The target is a DNA-binding helix-turn-helix protein from Eubacteriales: MRTIISGVRLCRLKAGLETSEAAELLGIARGTLYKLEQGYLYPSIKLLNRMRKLYKCSADEILNGLNIKESSKVSECSK

We start from this nanobody, numbered sequentially along its chain: EVQLVESGGGVVQPGGSLRLSCVASRIIFSIITMAWYRQTPGNQRDWLATITDDGVTGYADSVKGRFTVSRDNAKNTVYLQMNSLRPEDTALYYCRDKPRGYWGQGTLVTVSS

Predicted starting complex, target first:
Amino acid sequence: MRTIISGVRLCRLKAGLETSEAAELLGIARGTLYKLEQGYLYPSIKLLNRMRKLYKCSADEILNGLNIKESSKVSECSK
Amino acid sequence: EVQLVESGGGVVQPGGSLRLSCVASRIIFSIITMAWYRQTPGNQRDWLATITDDGVTGYADSVKGRFTVSRDNAKNTVYLQMNSLRPEDTALYYCRDKPRGYWGQGTLVTVSS
Repeated sequence: MRTIISGVRLCRLKAGLETSEAAELLGIARGTLYKLEQGYLYPSIKLLNRMRKLYKCSADEILNGLNIKESSKVSECSK
Repeated sequence: EVQLVESGGGVVQPGGSLRLSCVASRIIFSIITMAWYRQTPGNQRDWLATITDDGVTGYADSVKGRFTVSRDNAKNTVYLQMNSLRPEDTALYYCRDKPRGYWGQGTLVTVSS
């Protein structure tokens, strides 16, 4: 199975951050970060800026590949 | 090559406090995200707290409100202030250089009466 890896996920991995750690530092739920990494959500401008600073990535790097999946209502309330 | 040295561990009674230190060498410490983990025998290392180069902090739920991570870039040091310690906080505590994945040797904290 080929998984198309979003820029959100790639940038987190390059920063060495675990999913729960990154979610906490970004101020979002773990499930929200999962949806962002899978392409189910797009980050707001404020969140994108926080990701840029946290991951040391450009906005272009983060947004790369986010149009891979159509919008989905697979909603997960974070804890 | 990065070297991380933890210190400040010891024996403390429940409800007590300890401050751990981690001194880093051979890195540009001011640009590095640092984290604290702990490990009990037979278990994986658990993430506790992270501090970014510009001072943003995050905590695991199990320690939120009791532990505080801070850094002093002039001394290449990250700290973990541990308050309201409980017996279940007994563990070997490690700091970690997050981008490169380096670990220190650990400092032992024992919480017992």

Every structure and outcome here is a computed prediction, and nothing is measured.

Our first mutant is T50->G, in the nanobody's CDR2. This threonine hydrogen-bonds to the target's E21 and rests against both E21 and L25. The mutant scores far below the starting design, which remains the incumbent. No reliable binding pose emerges, plausibly because glycine offers neither a hydroxyl for the glutamate nor a methyl for the leucine.

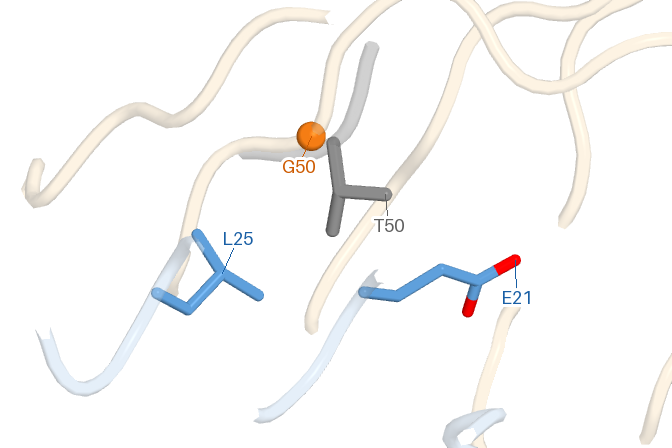
T50->G beside the target's E21 and L25, with the old side chain in gray, the new residue in orange and target residues in blue. Throughout, dashed lines are the polar contacts of just the one model drawn; the discussion ignores those that don't recur across predictions.

T50->K replaces that same threonine, between the target's E21 and L25, with a positive charge. By the score it is far inferior, again without a convincing pose. Lysine could in principle pair with glutamate, but it is probably too long for this spot.

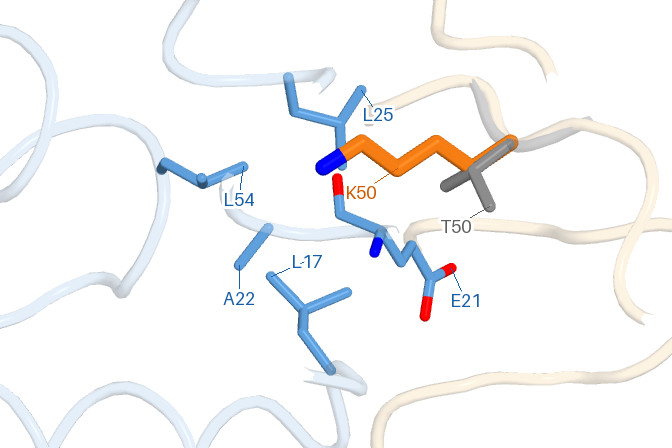
T50->K laid onto the incumbent's pose, with the target's L17, E21, A22, L25 and L54.

Now take four changes together: I31->T in CDR1, and D54->G, T57->L and Y59->R in CDR2. I31 and D54 make no lasting contact, while T57 grazes the target's L25 and Y59 its E24. This mutant outperforms in silico and becomes the incumbent. T31 now brushes the target's K56, L57 its E24 and L25, and R59 its E24, while G54 stays clear. The binder's T52 settles against L25, though its D61 comes near the like-charged E24. Better cover for the leucine may help, but this comparison cannot credit any single change.

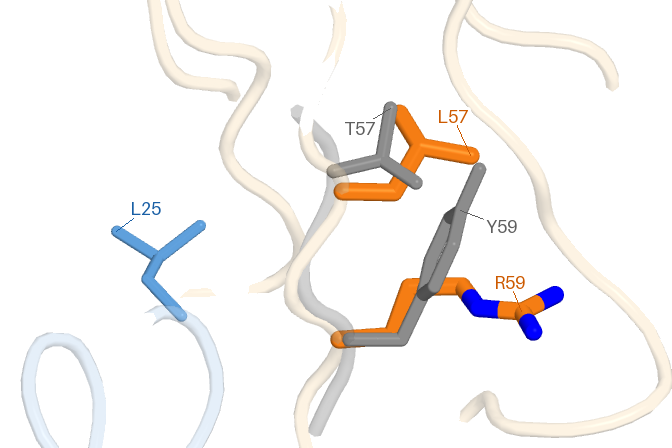
T57->L and Y59->R, with the target's L25.

T50->A trims the threonine that meets the target's E21 and L25 down to a methyl. It scores below the incumbent. Alanine still lies against both residues, but the hydrogen bond is gone, which suggests that the hydroxyl itself contributes.

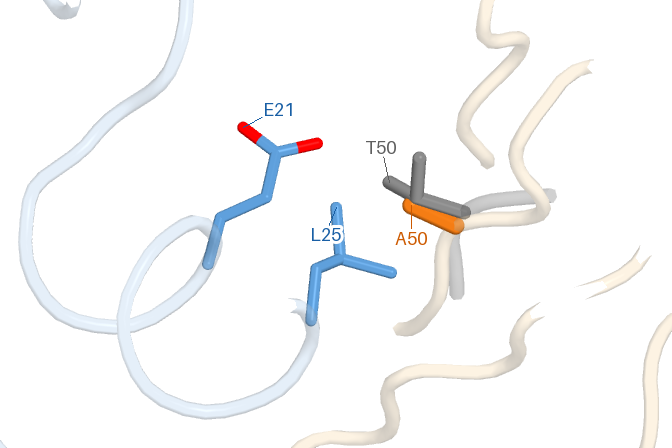
T50->A, with the target's E21 and L25.

G58->K alters a CDR2 glycine that only skims the target's E24 and L25. The mutant underperforms badly in silico, and no dependable pose is found. With the binder's backbone so near the target helix, there is probably no room for lysine.

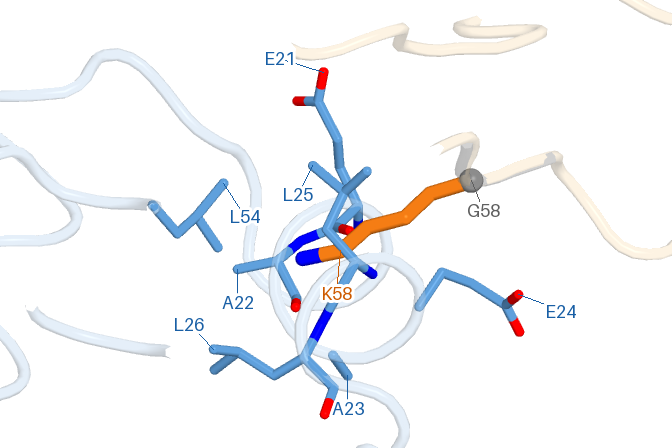
G58->K laid onto the incumbent's pose, with the target's E21 through L26 and L54.

Nearby, V56->Y puts an aromatic ring where valine nestles against the target's L25. This one is inferior by the score. Tyrosine makes only glancing contact with L25, so a compact aliphatic group seems to fit the leucine better.

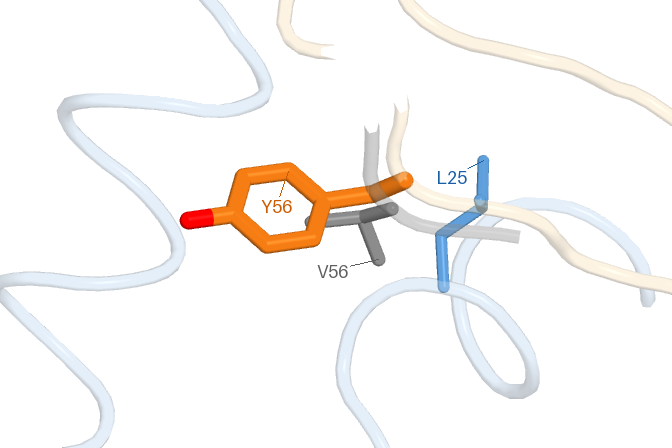
V56->Y, with the target's L25.

G58->A adds just a methyl to the glycine skirting the target's E24 and L25. It scores below the incumbent. Alanine does press against both, and the backbone of the binder's R59 gains a hydrogen bond to E24. But the binder's Y37 loses its hydrogen bond to the target's E18, and its W47 and T50 lose their packing against E24 and L25, respectively. The methyl apparently nudges the whole interface out of place.

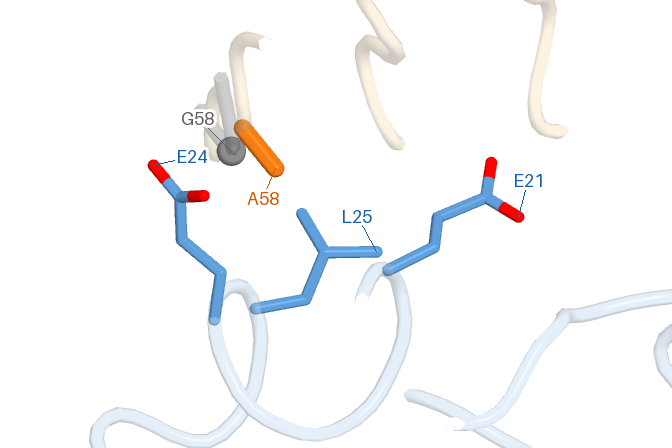
G58->A, with the target's E21, E24 and L25.

The next mutant combines T50->L, D53->Y, V56->L and L57->V in CDR2. On the target, T50 engages E21 and L25, D53 forms a salt bridge with K56, V56 leans on L25, and L57 grazes E24 and L25. The combination is far inferior by the score and yields no trustworthy pose. Removing both a hydrogen bond and a salt bridge is a likely cause, though we cannot apportion the loss.

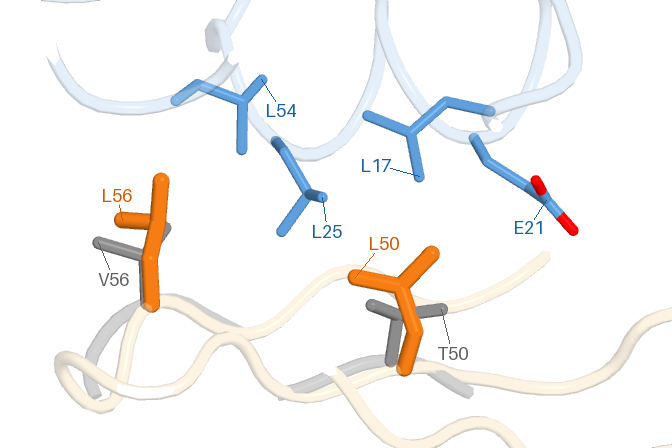
T50->L and V56->L, with the target's L17, E21, L25 and L54.

L57->I moves the branch point of a side chain in light contact with the target's E24 and L25. It scores about level with the incumbent, so leucine stays. Isoleucine brushes only L25, and this peripheral position seems indifferent between the two isomers.

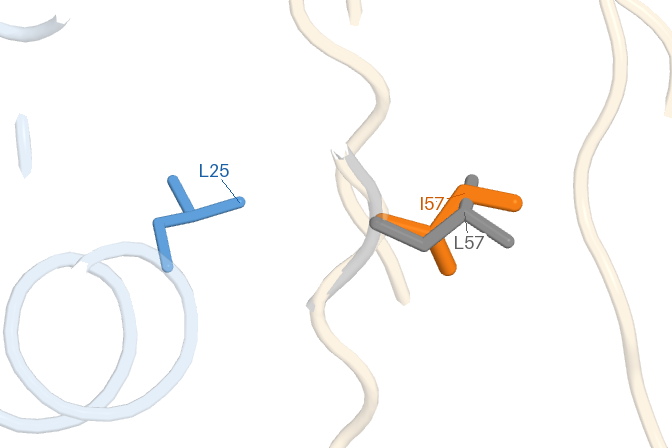
L57->I, with the target's L25.

Over in CDR1, I28->P replaces a residue with no persistent target contact. The mutant scores above the incumbent and takes its place. Proline makes no steady contact either, so the contacts do not explain the gain. Its ring may restrict the loop to a useful shape.

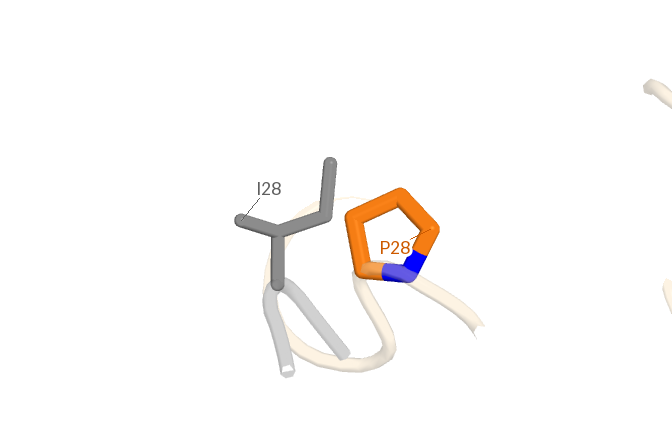
I28->P, with no target residue near enough to draw.

Consider K98->N in CDR3. The lysine forms a salt bridge with the target's E21, lies along L17 and hydrogen-bonds to the backbone of G16. The mutant underperforms in silico. Asparagine manages a hydrogen bond to E21, and the binder's R96 picks up G16, but its Y37 loses the bond to E18 and its V56 no longer packs against L25. A short, neutral amide apparently cannot replace lysine's reach and charge.

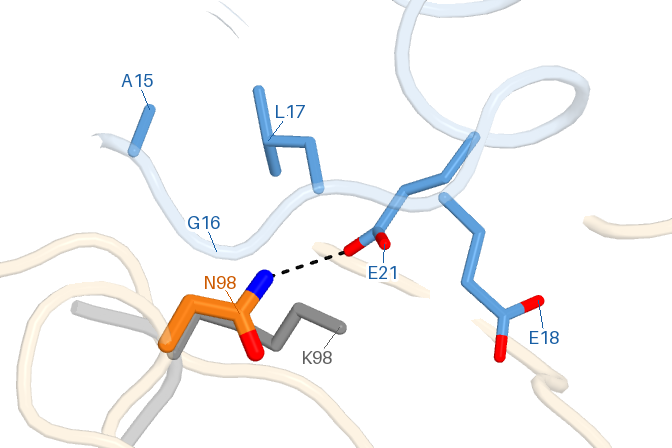
K98->N, with the target's A15, G16, L17, E18 and E21.

Here are T31->I, I32->S, V56->K and R59->Y in one mutant. Beforehand, T31 skims the target's K56, I32 has no stable contact, V56 sits against the target's L25, and R59 grazes its E24. The result scores far below the incumbent, with no credible pose. A charge beside the leucine may be unwelcome, but any of the four changes could contribute.

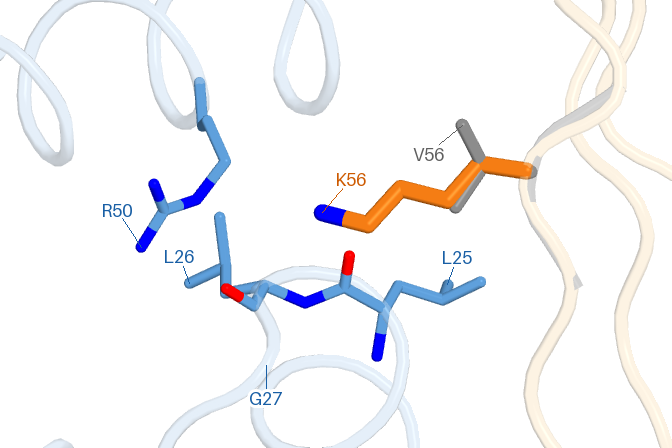
V56->K laid onto the incumbent's pose, with the target's L25, L26, G27 and R50.

T31->V swaps a hydroxyl for a methyl on the residue that just reaches the target's K56. By the score, it is inferior. Valine keeps that faint contact and has nearly the same shape, so polarity may be what matters.

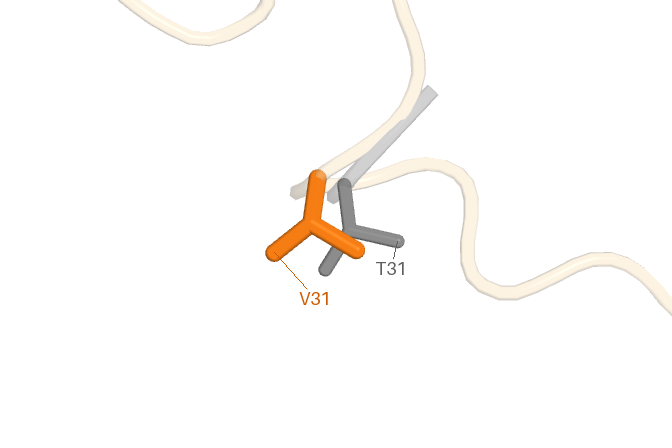
T31->V, with no target residue close enough to show.

What about T31->I alone, restoring the starting residue at that light contact with the target's K56? It underperforms by a wide margin in silico. Isoleucine still brushes K56, but the binder's T52 loses its packing against the target's L25. That packing first appeared in the mutant that introduced T31, which suggests that threonine contributed to that gain, perhaps through loop positioning.

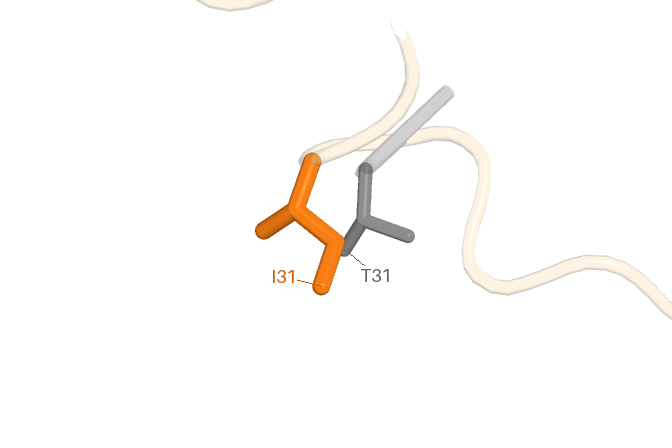
T31->I, with no target residue within drawing range.

T31->G removes the side chain from the same residue bordering the target's K56. This scores below the incumbent. The marginal contact survives and so explains little. Glycine lacks the hydroxyl, as valine and isoleucine do, and it may also loosen the loop.

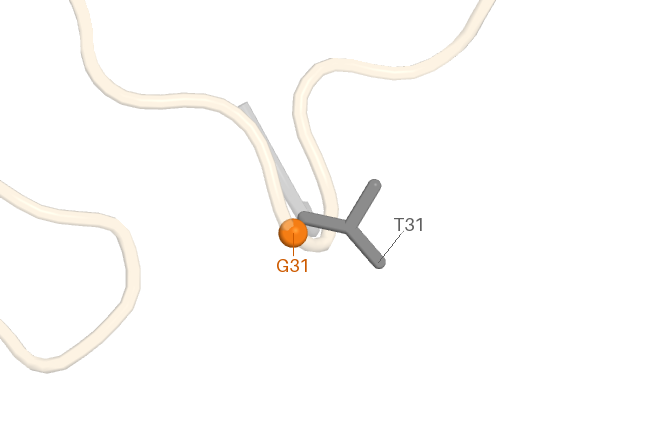
T31->G, with no target residue near enough to appear.

T33->V trades hydroxyl for methyl at a CDR1 position with no sustained target contact. It is superior by the score and becomes the incumbent. Valine makes no steady contact itself, but the backbone of the binder's T31 now hydrogen-bonds to the target's K56, and P99 in CDR3 rests on the target's A15. The benefit looks indirect, perhaps from better seating of the loops.

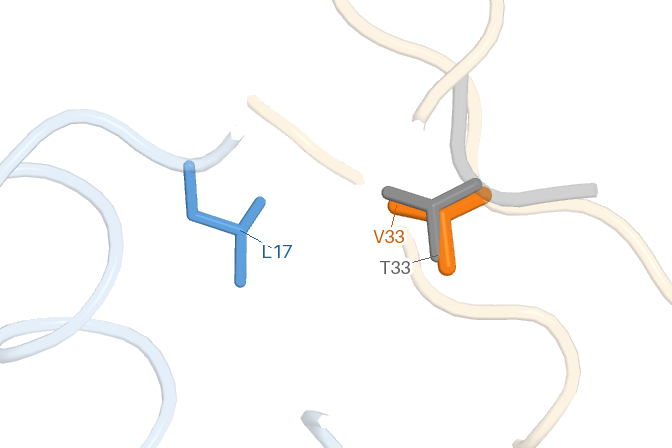
T33->V, with the target's L17.

K98->G strips away the side chain that engages the target's G16, L17 and E21. The mutant scores far below the incumbent. Glycine merely skims the target's A15 and G16. The binder's R96 again bonds to G16, but the salt bridge is gone, along with the new contacts of T31 and P99. As with asparagine, recovering the G16 bond seems insufficient.

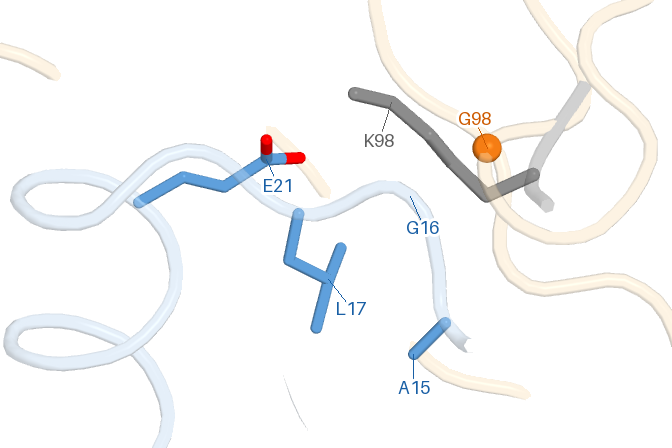
K98->G, with the target's A15, G16, L17 and E21.

The best design overall therefore carries I28->P, I31->T, T33->V, D54->G, T57->L and Y59->R. It scores far above the start, with a confidently predicted interface, and this is its sequence: EVQLVESGGGVVQPGGSLRLSCVASRIPFSTIVMAWYRQTPGNQRDWLATITDGGVLGRADSVKGRFTVSRDNAKNTVYLQMNSLRPEDTALYYCRDKPRGYWGQGTLVTVSS

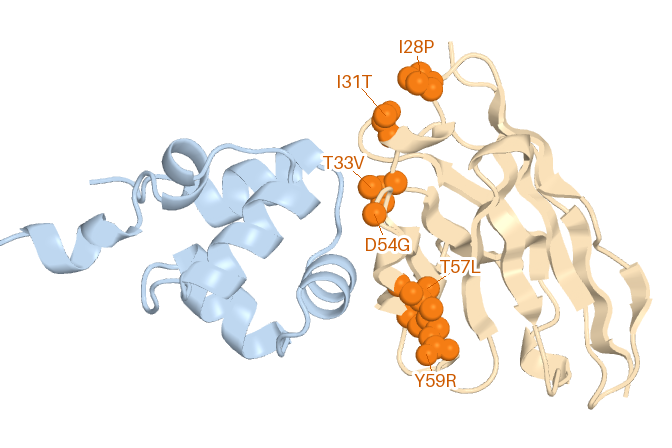
The whole final complex, with the target in pale blue, the binder in pale orange and side chains that differ from the start as orange spheres.

So what does this target want? The predictions favor a binder that gives the helical glutamates E21 and E24 polar partners while covering the neighboring L25 with compact side chains. The clearest preferences are threonine at binder position 50, which serves both E21 and L25, and lysine at 98, which spans the target's G16, L17 and E21. The binder's T52 and V56 complete the cover over L25, and glycine at 58 appears to let the helix come close.

In the modelled complex, the framework helps too: Y37 hydrogen-bonds to the target's E18, W47 bonds to E21 and lies against both helical glutamates, and K64 pairs with E24. In CDR2, D53 pairs with the target's K56. None of these four is changed on its own here, so their importance is inferred from contacts. In CDR1, the predictions favor proline at 28, threonine at 31 and valine at 33, probably for their effect on loop shape.

They disfavor shrinking or lengthening the binder's T50, adding a side chain at 58, placing tyrosine at 56, putting a hydrophobic residue or glycine at 31, and giving up the long, positive side chain at 98.